# Side-chain swaps in a nanobody against a nematode peptidase

The target is the peptidase C1A papain C-terminal domain-containing protein of Meloidogyne incognita.

Target sequence: MALTSVGTLGGEANIKSQLENGPVSAAFVVYEDFNAYTDGVYRHVTGKVKGGHAVVIVGYGTATCNGEKVPFWIIRNSWGPKWGKGGFFYIRRGKDECNIETRGIAYATPKI

Starting nanobody, numbered sequentially rather than by an antibody scheme: QVQLVETGGGLVQAGGSLRLSCAASGNGFSTYSMGWYRQAPGKQRELVAAIMRSGEMLYADSVQGRFTISRDNAKNAVYLQMNSLTPEDTAVYFCNAERRSSRLSSPYEDYWGQGTQVTVSS

This is the structural model for those sequences.
Amino acid sequence: MALTSVGTLGGEANIKSQLENGPVSAAFVVYEDFNAYTDGVYRHVTGKVKGGHAVVIVGYGTATCNGEKVPFWIIRNSWGPKWGKGGFFYIRRGKDECNIETRGIAYATPKI
Amino acid sequence: QVQLVETGGGLVQAGGSLRLSCAASGNGFSTYSMGWYRQAPGKQRELVAAIMRSGEMLYADSVQGRFTISRDNAKNAVYLQMNSLTPEDTAVYFCNAERRSSRLSSPYEDYWGQGTQVTVSS
């Protein structure tokens, strides 16, 4: 069995790089307006902090809305397959939205 | 209950194009968010593109600029135009419809087609 180590460096660029090797553990600050998430790219607009929540970043992409490009992370939640988008949600990427790019970042790297 | 049937897959050379179609049966097509996902051998199913009820379009980074999702509510159909294909696009492509109701008694709905194979040869 190959040994692995744990990396914890955050930031958009490093997270994108680490996704080539597999999913990235993260956490984010949950605000009240997250409870109404149904689809689309989440961004906090209103409401107070509800707490922190651990999730998994599995990919990323870009949305187009009214001609505007909006980068996003693809996030696997742990609230079951009927929550959100089949158990997933999308959150703004590149602005450290709700600390998703800096809070609790962890990933495994192969050691040779 | 919504049923989804994908068509348009096949074998194509690298650099080529394909157009996938997904026909939906059932009522209320315009109220669903529609999407295309793909699964290559040995990999997990991943988002390719989605088009929300609002018209917002989401693309995975690996297909941005090459693939275009669209929907036709009058025909109950969603499409994926795939250009500049590479062997890494080889996968089974699945159509998805999903709707999340705000009413307490109307649960989340999630429907999948059977998939259509896309093979891109070098």
């Amino acid at each position: 069995m190959a040994l692995t180590s744990v990396g914890t460096l955050g930031g958009e660029a490093n997270i994108k790089s680490q996704l080539e090797n597999g999913p990235v553990s993260a956490a984010f600050v949950v605000y009240e307006d997250f409870n109404a998430y149904t689809d689309g790219v989440y961004r906090h607009v209103t409401g107070k902090v509800k707490g922190g929540h651990a999730v998994v970043i599995v990919g990323y992409g870009t949305a187009t809305c009214n001609g505007e490009k909006v980068p996003f992370w693809i996030i696997r939640n742990s609230w079951g397959p009927k929550w959100g988008k089949g158990g997933f949600f999308y959150i703004r990427r590149g602005k450290d939205e709700c600390n998703i790019e800096t809070r609790g970042i962890a990933y495994a790297t192969p050691k040779i | 209950q919504v049923q989804l049937v994908e068509t348009g897959g096949g074998l194509v050379q690298a650099g080529g194009s394909l157009r996938l179609s997904c026909a939906a049966s059932g009522n209320g097509f315009s109220t669903y968010s529609m999407g295309w996902y793909r699964q290559a051998p040995g990999k997990q199913r991943e988002l390719v593109a989605a088009i929300m009820r609002s018209g917002e379009m989401l693309y995975a980074d690996s297909v941005q600029g090459r693939f275009t999702i669209s929907r036709d509510n009058a025909k109950n159909a969603v499409y994926l135009q795939m250009n500049s294909l590479t062997p890494e696009d080889t996968a089974v492509y699945f159509c998805n419809a999903e709707r999340r109701s705000s009413r307490l008694s109307s649960p989340y709905e999630d429907y999948w087609g059977q998939g259509t194979q896309v093979t891109v040869s070098s």

Every structure and every effect on binding described here comes from computation, not experiment.

## Trial 1: S33W

Consider S33W, in CDR1. Relative to the parent, meaning the best design so far, predicted affinity falls sharply. The binder's serine hydrogen-bonds to target D39, whereas the tryptophan variant has no reliably modelled binding position. A large indole probably cannot fit where a small hydroxyl meets the aspartate.

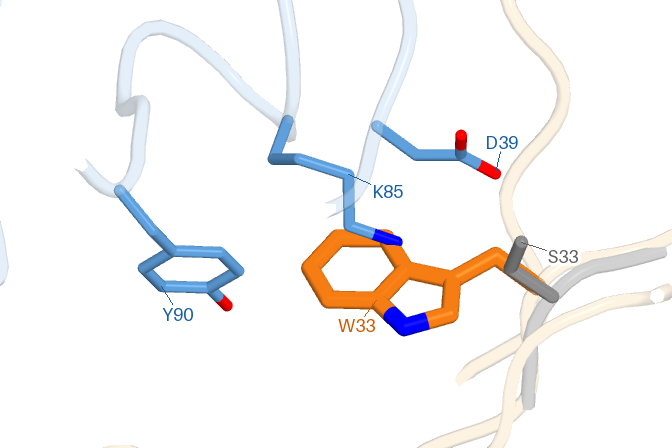
S33W laid onto the parent's pose near target D39, K85 and Y90, with the old side chain gray, the new one orange and target residues blue. In every panel, a dashed line is a polar contact in that particular model; a bond that most other predictions lack is treated as absent in the text.

## Trial 2: L58I

The CDR2 variant L58I gives a large loss of predicted affinity. Leucine rests against target A63, F72 and Y90, and with isoleucine the placement of the binder becomes uncertain. Since the two side chains match in size and are both hydrophobic, this patch appears sensitive to where the chain branches.

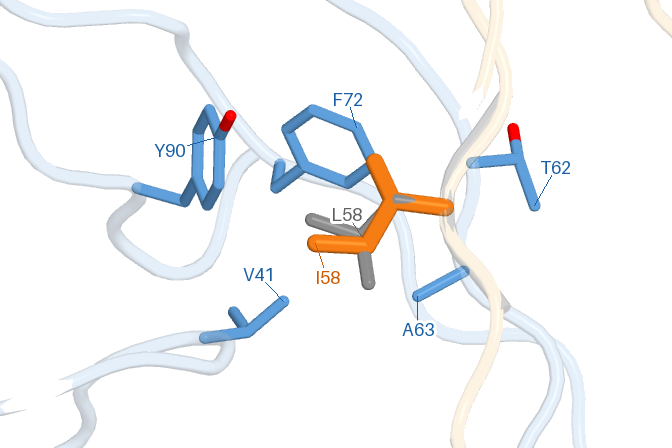
L58I laid onto the parent's pose beside target A63, F72 and Y90.

## Trial 3: R100I

With R100I in CDR3, affinity for the target is, by prediction, far below the parent's. Arginine lies against target T38, while the variant yields no convincing complex. A short, branched hydrocarbon may lack the reach and polarity that this target loop requires.

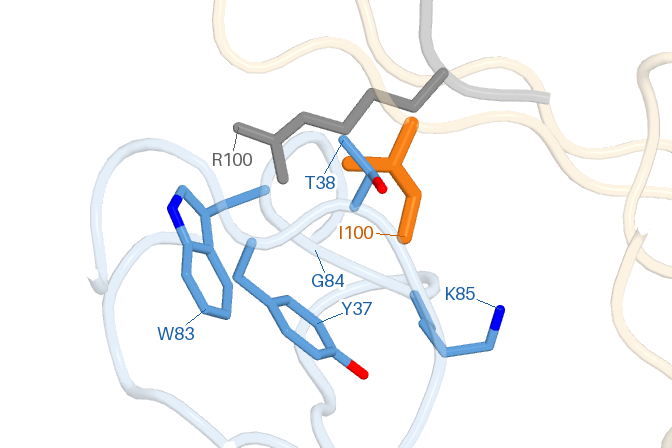
R100I with target Y37, T38, W83 and K85.

## Trial 4: E56R

Upon the CDR2 swap E56R, the complex is predicted to form much less readily. Glutamate contacts target A63, and no dependable arrangement emerges with arginine. Reversed charge or added length could be responsible, but that contact alone does not explain so large an effect.

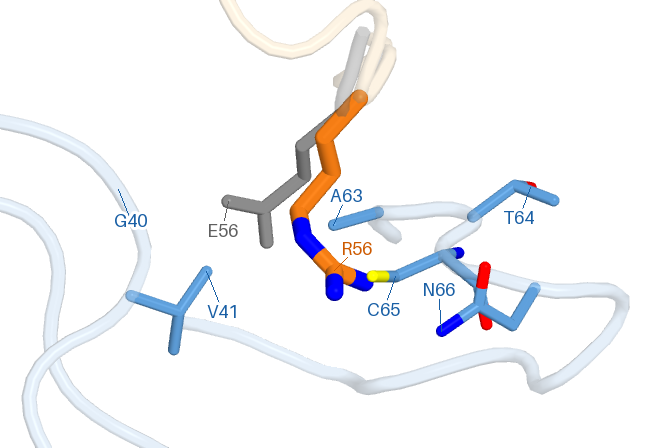
E56R laid onto the parent's pose near target A63, T64 and C65.

## Trial 5: S33I

It seems from the modelling that the S33I variant binds far less strongly than the parent. Isoleucine's side chain cannot replace the hydrogen bond to target D39, and the binding mode is left unresolved. Together with tryptophan, it suggests that this CDR1 position needs something small and polar.

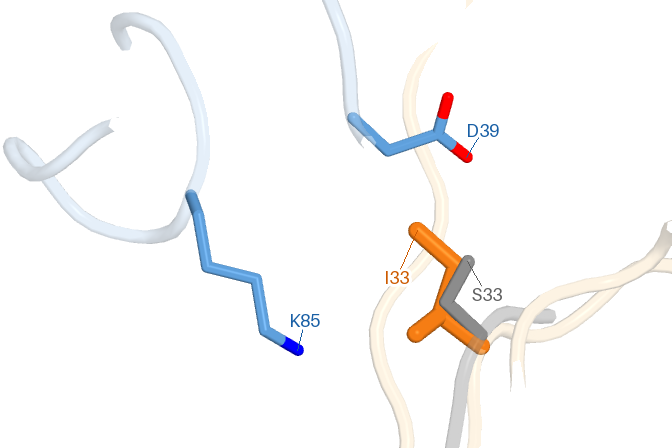
S33I with target D39 and K85.

## Trial 6: L58G

Consider L58G. Relative to the parent, computed affinity is greatly lowered. Glycine removes the side chain that covers target A63, F72 and Y90, and the binder has no well-defined seat. Lost hydrophobic burial is a likely cause, perhaps compounded by a more flexible CDR2 backbone.

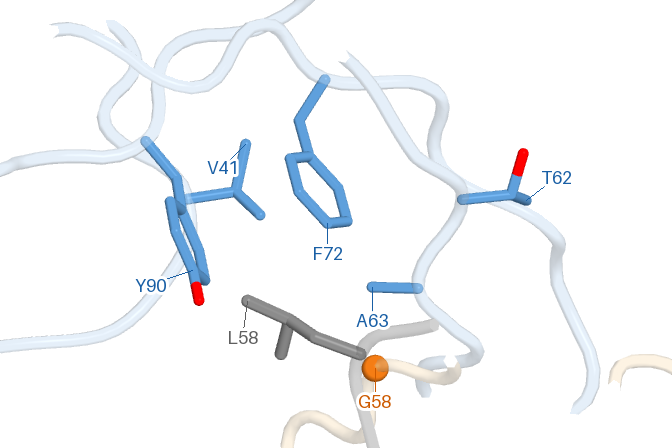
L58G with target V41, A63, F72 and Y90.

## Trial 7: E98R

The CDR3 variant E98R comes out about level with the parent in predicted affinity. Glutamate lies against target K85, forms a salt bridge with it and hydrogen-bonds to the backbone of target G86. Arginine bonds instead to the backbone of target F88, and the binder shifts: its framework Y37 meets target F88, while its Y108 leaves target G86. The new contacts may offset the lost ones, and the swap is not kept.

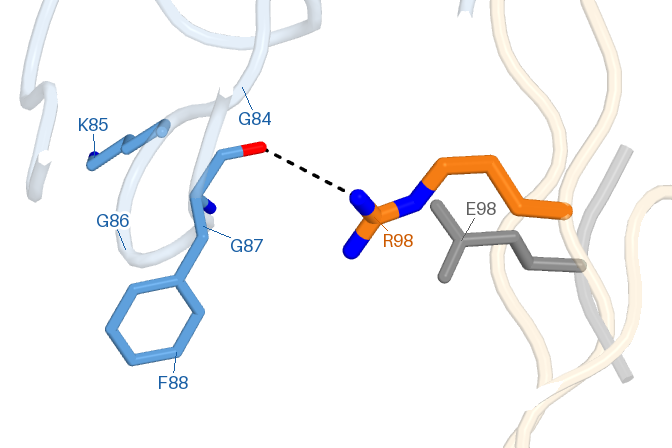
E98R with target K85, G86 and F88.

## Trial 8: R53A + R100Q

With R53A + R100Q, predicted affinity is far below the parent's. Binder R53, in CDR2, has no consistent partner, while binder R100 touches target T38. The double variant cannot be placed with confidence. Trial 3 casts suspicion on position 100, but the two swaps are not separated here.

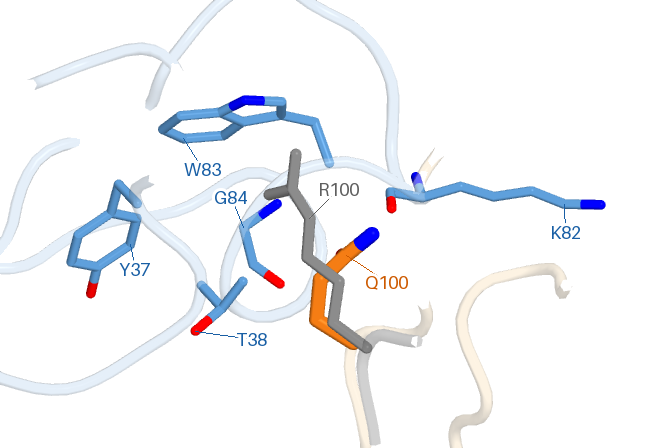
R100Q with target T38, K82 and W83.

## Trial 9: R100Y

Upon R100Y, the complex is expected to form much less readily. No trustworthy arrangement replaces the one in which arginine meets target T38. Tyrosine offers both bulk and a polar group, so arginine's flexibility or positive charge may be what matters.

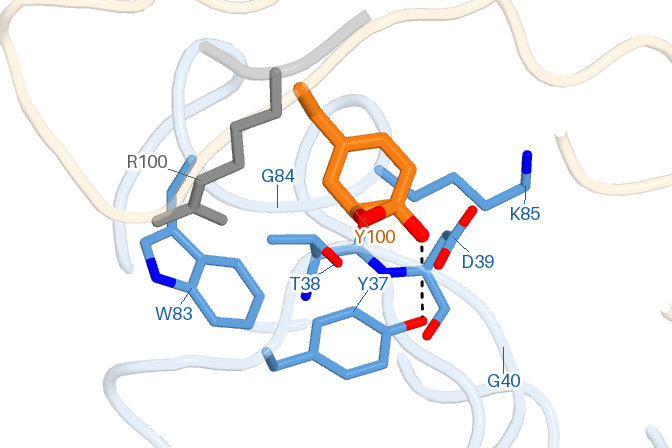
R100Y with target T38, D39, W83 and K85.

## Trial 10: L58F + Y59I

It seems from the prediction that the L58F + Y59I variant binds far more weakly than the parent. In CDR2, L58 covers target A63, F72 and Y90, and Y59 pairs backbone to backbone with target T62. The variant's binding position is uncertain. Phenylalanine may crowd the patch, or isoleucine may disturb the pairing indirectly, but neither swap is tested alone.

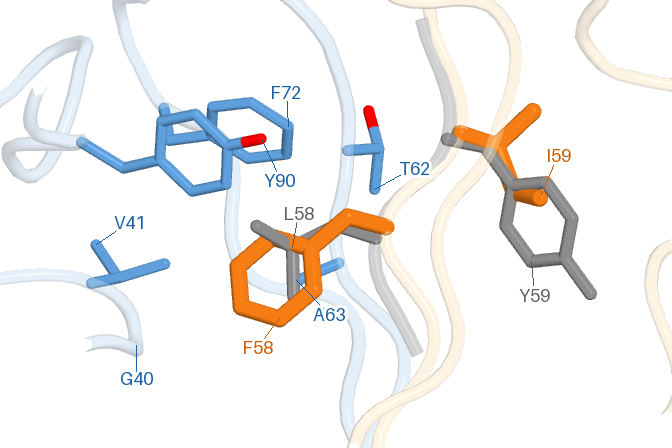
L58F + Y59I with target T62, A63, F72 and Y90.

## Trial 11: P107R

Consider P107R, in CDR3. Relative to the parent, predicted affinity is raised. Neither proline nor arginine holds a lasting contact with the target, so contacts do not explain the gain. Removing proline's backbone constraint might let the loop settle differently. This variant replaces the starting design as the parent.

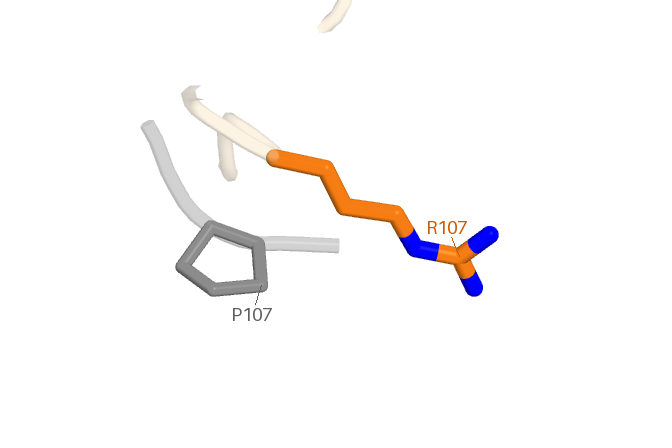
P107R, with no target residue close enough to be drawn.

## Trial 12: Y108E

The CDR3 variant Y108E leaves predicted affinity about unchanged. Tyrosine leans on target K82 and hydrogen-bonds to the backbone of target G86, whereas glutamate only grazes target K85 and G86. As the binder shifts, its Y37 gains contacts with target F88 and Y90, and its M52 with target G40. Meanwhile, binder D61 loses a hydrogen bond to target Y60, and binder E98 loses its packing and salt bridge with target K85. The exchange apparently balances, and the parent is retained.

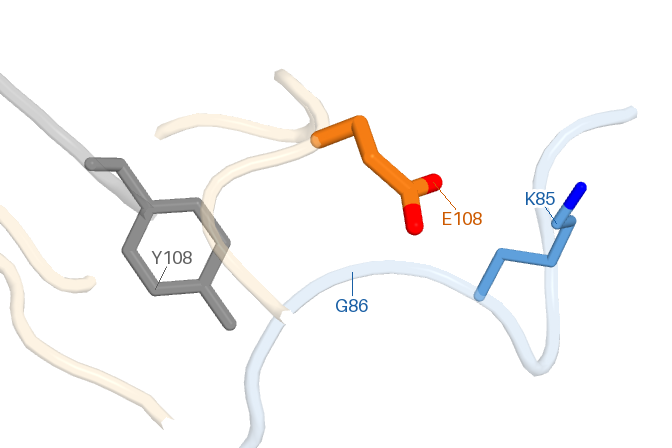
Y108E near target K85 and G86, with the parent laid onto the new pose.

## Trial 13: L58D

With L58D, modelled affinity is much lower than the parent's. No credible complex remains once aspartate replaces the leucine facing target A63, F72 and Y90. Burying a charge against this largely nonpolar surface is probably costly, and the results with isoleucine and glycine suggest that leucine's shape matters too.

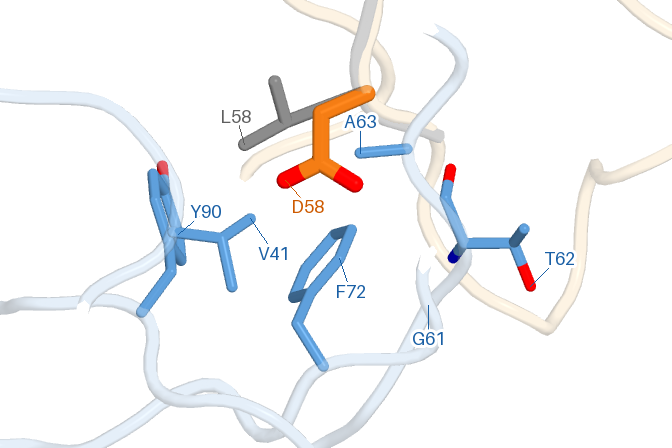
L58D laid onto the parent's pose beside target A63, F72 and Y90.

## Trial 14: E98H

Upon E98H, the complex is predicted to form much more readily. Histidine gives up the salt bridge to target K85 but still rests against that residue, adding contact with target D39 and a hydrogen bond to the backbone of target T38. Elsewhere, binder Y37 bonds to target Y90, and binder L58 reaches target V41. Binder R100 trades target K82, W83 and G84 for a bond to the backbone of target N35.

Since arginine at position 98 is roughly neutral, the salt bridge appears dispensable, and a compact polar ring may simply fit better between these target loops. E98H is carried forward.

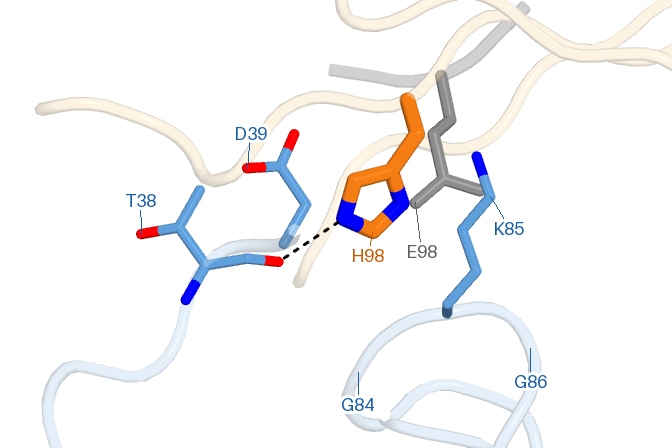
E98H with target T38, D39 and K85.

## Trial 15: S102G + S105L

It seems from the modelling that the S102G + S105L variant binds more strongly than the parent. Neither CDR3 serine engages the target consistently. Glycine does not either, and leucine only brushes target A36 and T38. Such light contact hardly explains the gain, which could reflect loop shape and cannot be assigned to either swap. Both are kept.

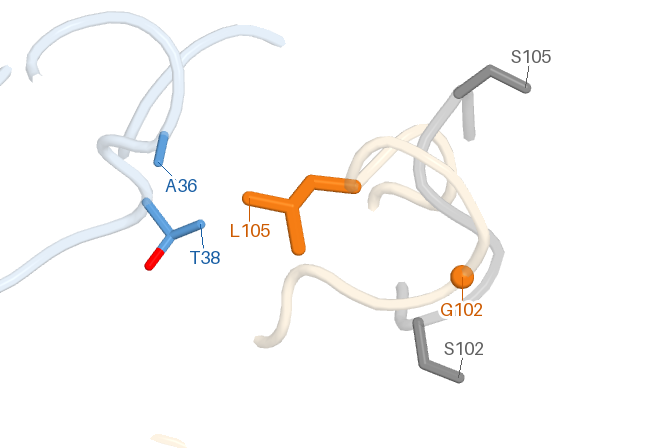
S102G + S105L near target A36 and T38, with the parent laid onto the new pose.

## Trial 16: E56M + Y108R

Consider E56M + Y108R. Relative to the parent, predicted affinity drops steeply. In CDR2, methionine preserves glutamate's contacts with target A63 and C65. In CDR3, arginine loses tyrosine's packing against target K82 and its bonds to the backbone of target P81 and G86, merely skimming G86. Binder L58 also loses target V41.

An earlier parent tolerates Y108E, so a positive charge near target K82 and K85 may matter more than the missing ring, although E56M could also contribute. Neither swap is kept.

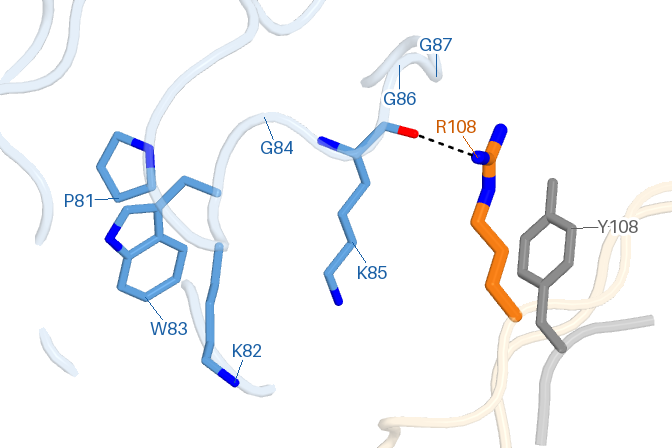
Y108R with target P81, K82, K85 and G86.

## The resulting design and what the target favors

The best design carries E98H + S102G + S105L + P107R. Its interface is modelled with confidence, and it is predicted to bind far more strongly than the starting nanobody.

Final sequence: QVQLVETGGGLVQAGGSLRLSCAASGNGFSTYSMGWYRQAPGKQRELVAAIMRSGEMLYADSVQGRFTISRDNAKNAVYLQMNSLTPEDTAVYFCNAHRRSGRLLSRYEDYWGQGTQVTVSS

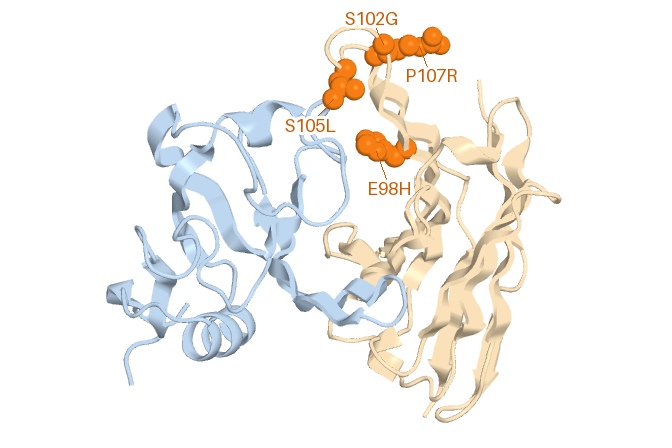
The whole final complex, with the target pale blue, the binder pale orange and side chains that differ from the start as orange spheres.

The predictions favor a binder whose CDR2 pairs with a target strand, through backbone hydrogen bonds from binder M57, Y59 and D61 to target T64, T62 and Y60. Alongside, binder L47 and L58 cover the hydrophobic surface of target V41, A63, F72, I74 and Y90. Leucine is preferred at position 58 over a differently branched, absent or charged side chain.

At the target's loops, the predictions favor a small hydroxyl at binder position 33 for target D39, histidine at 98 between target D39 and K85, and arginine at 100 beside target T38. Binder N96 and D110 add a hydrogen bond and a salt bridge to target K85, and binder Y108 meets target P81, K82 and G86. Arginine at binder position 107, and glycine at 102 together with leucine at 105, are also favored despite little direct contact.

In the binder, the predictions argue against hydrophobic bulk at 33, arginine at 56, the tested replacements of L58 and R100, and the combination E56M + Y108R.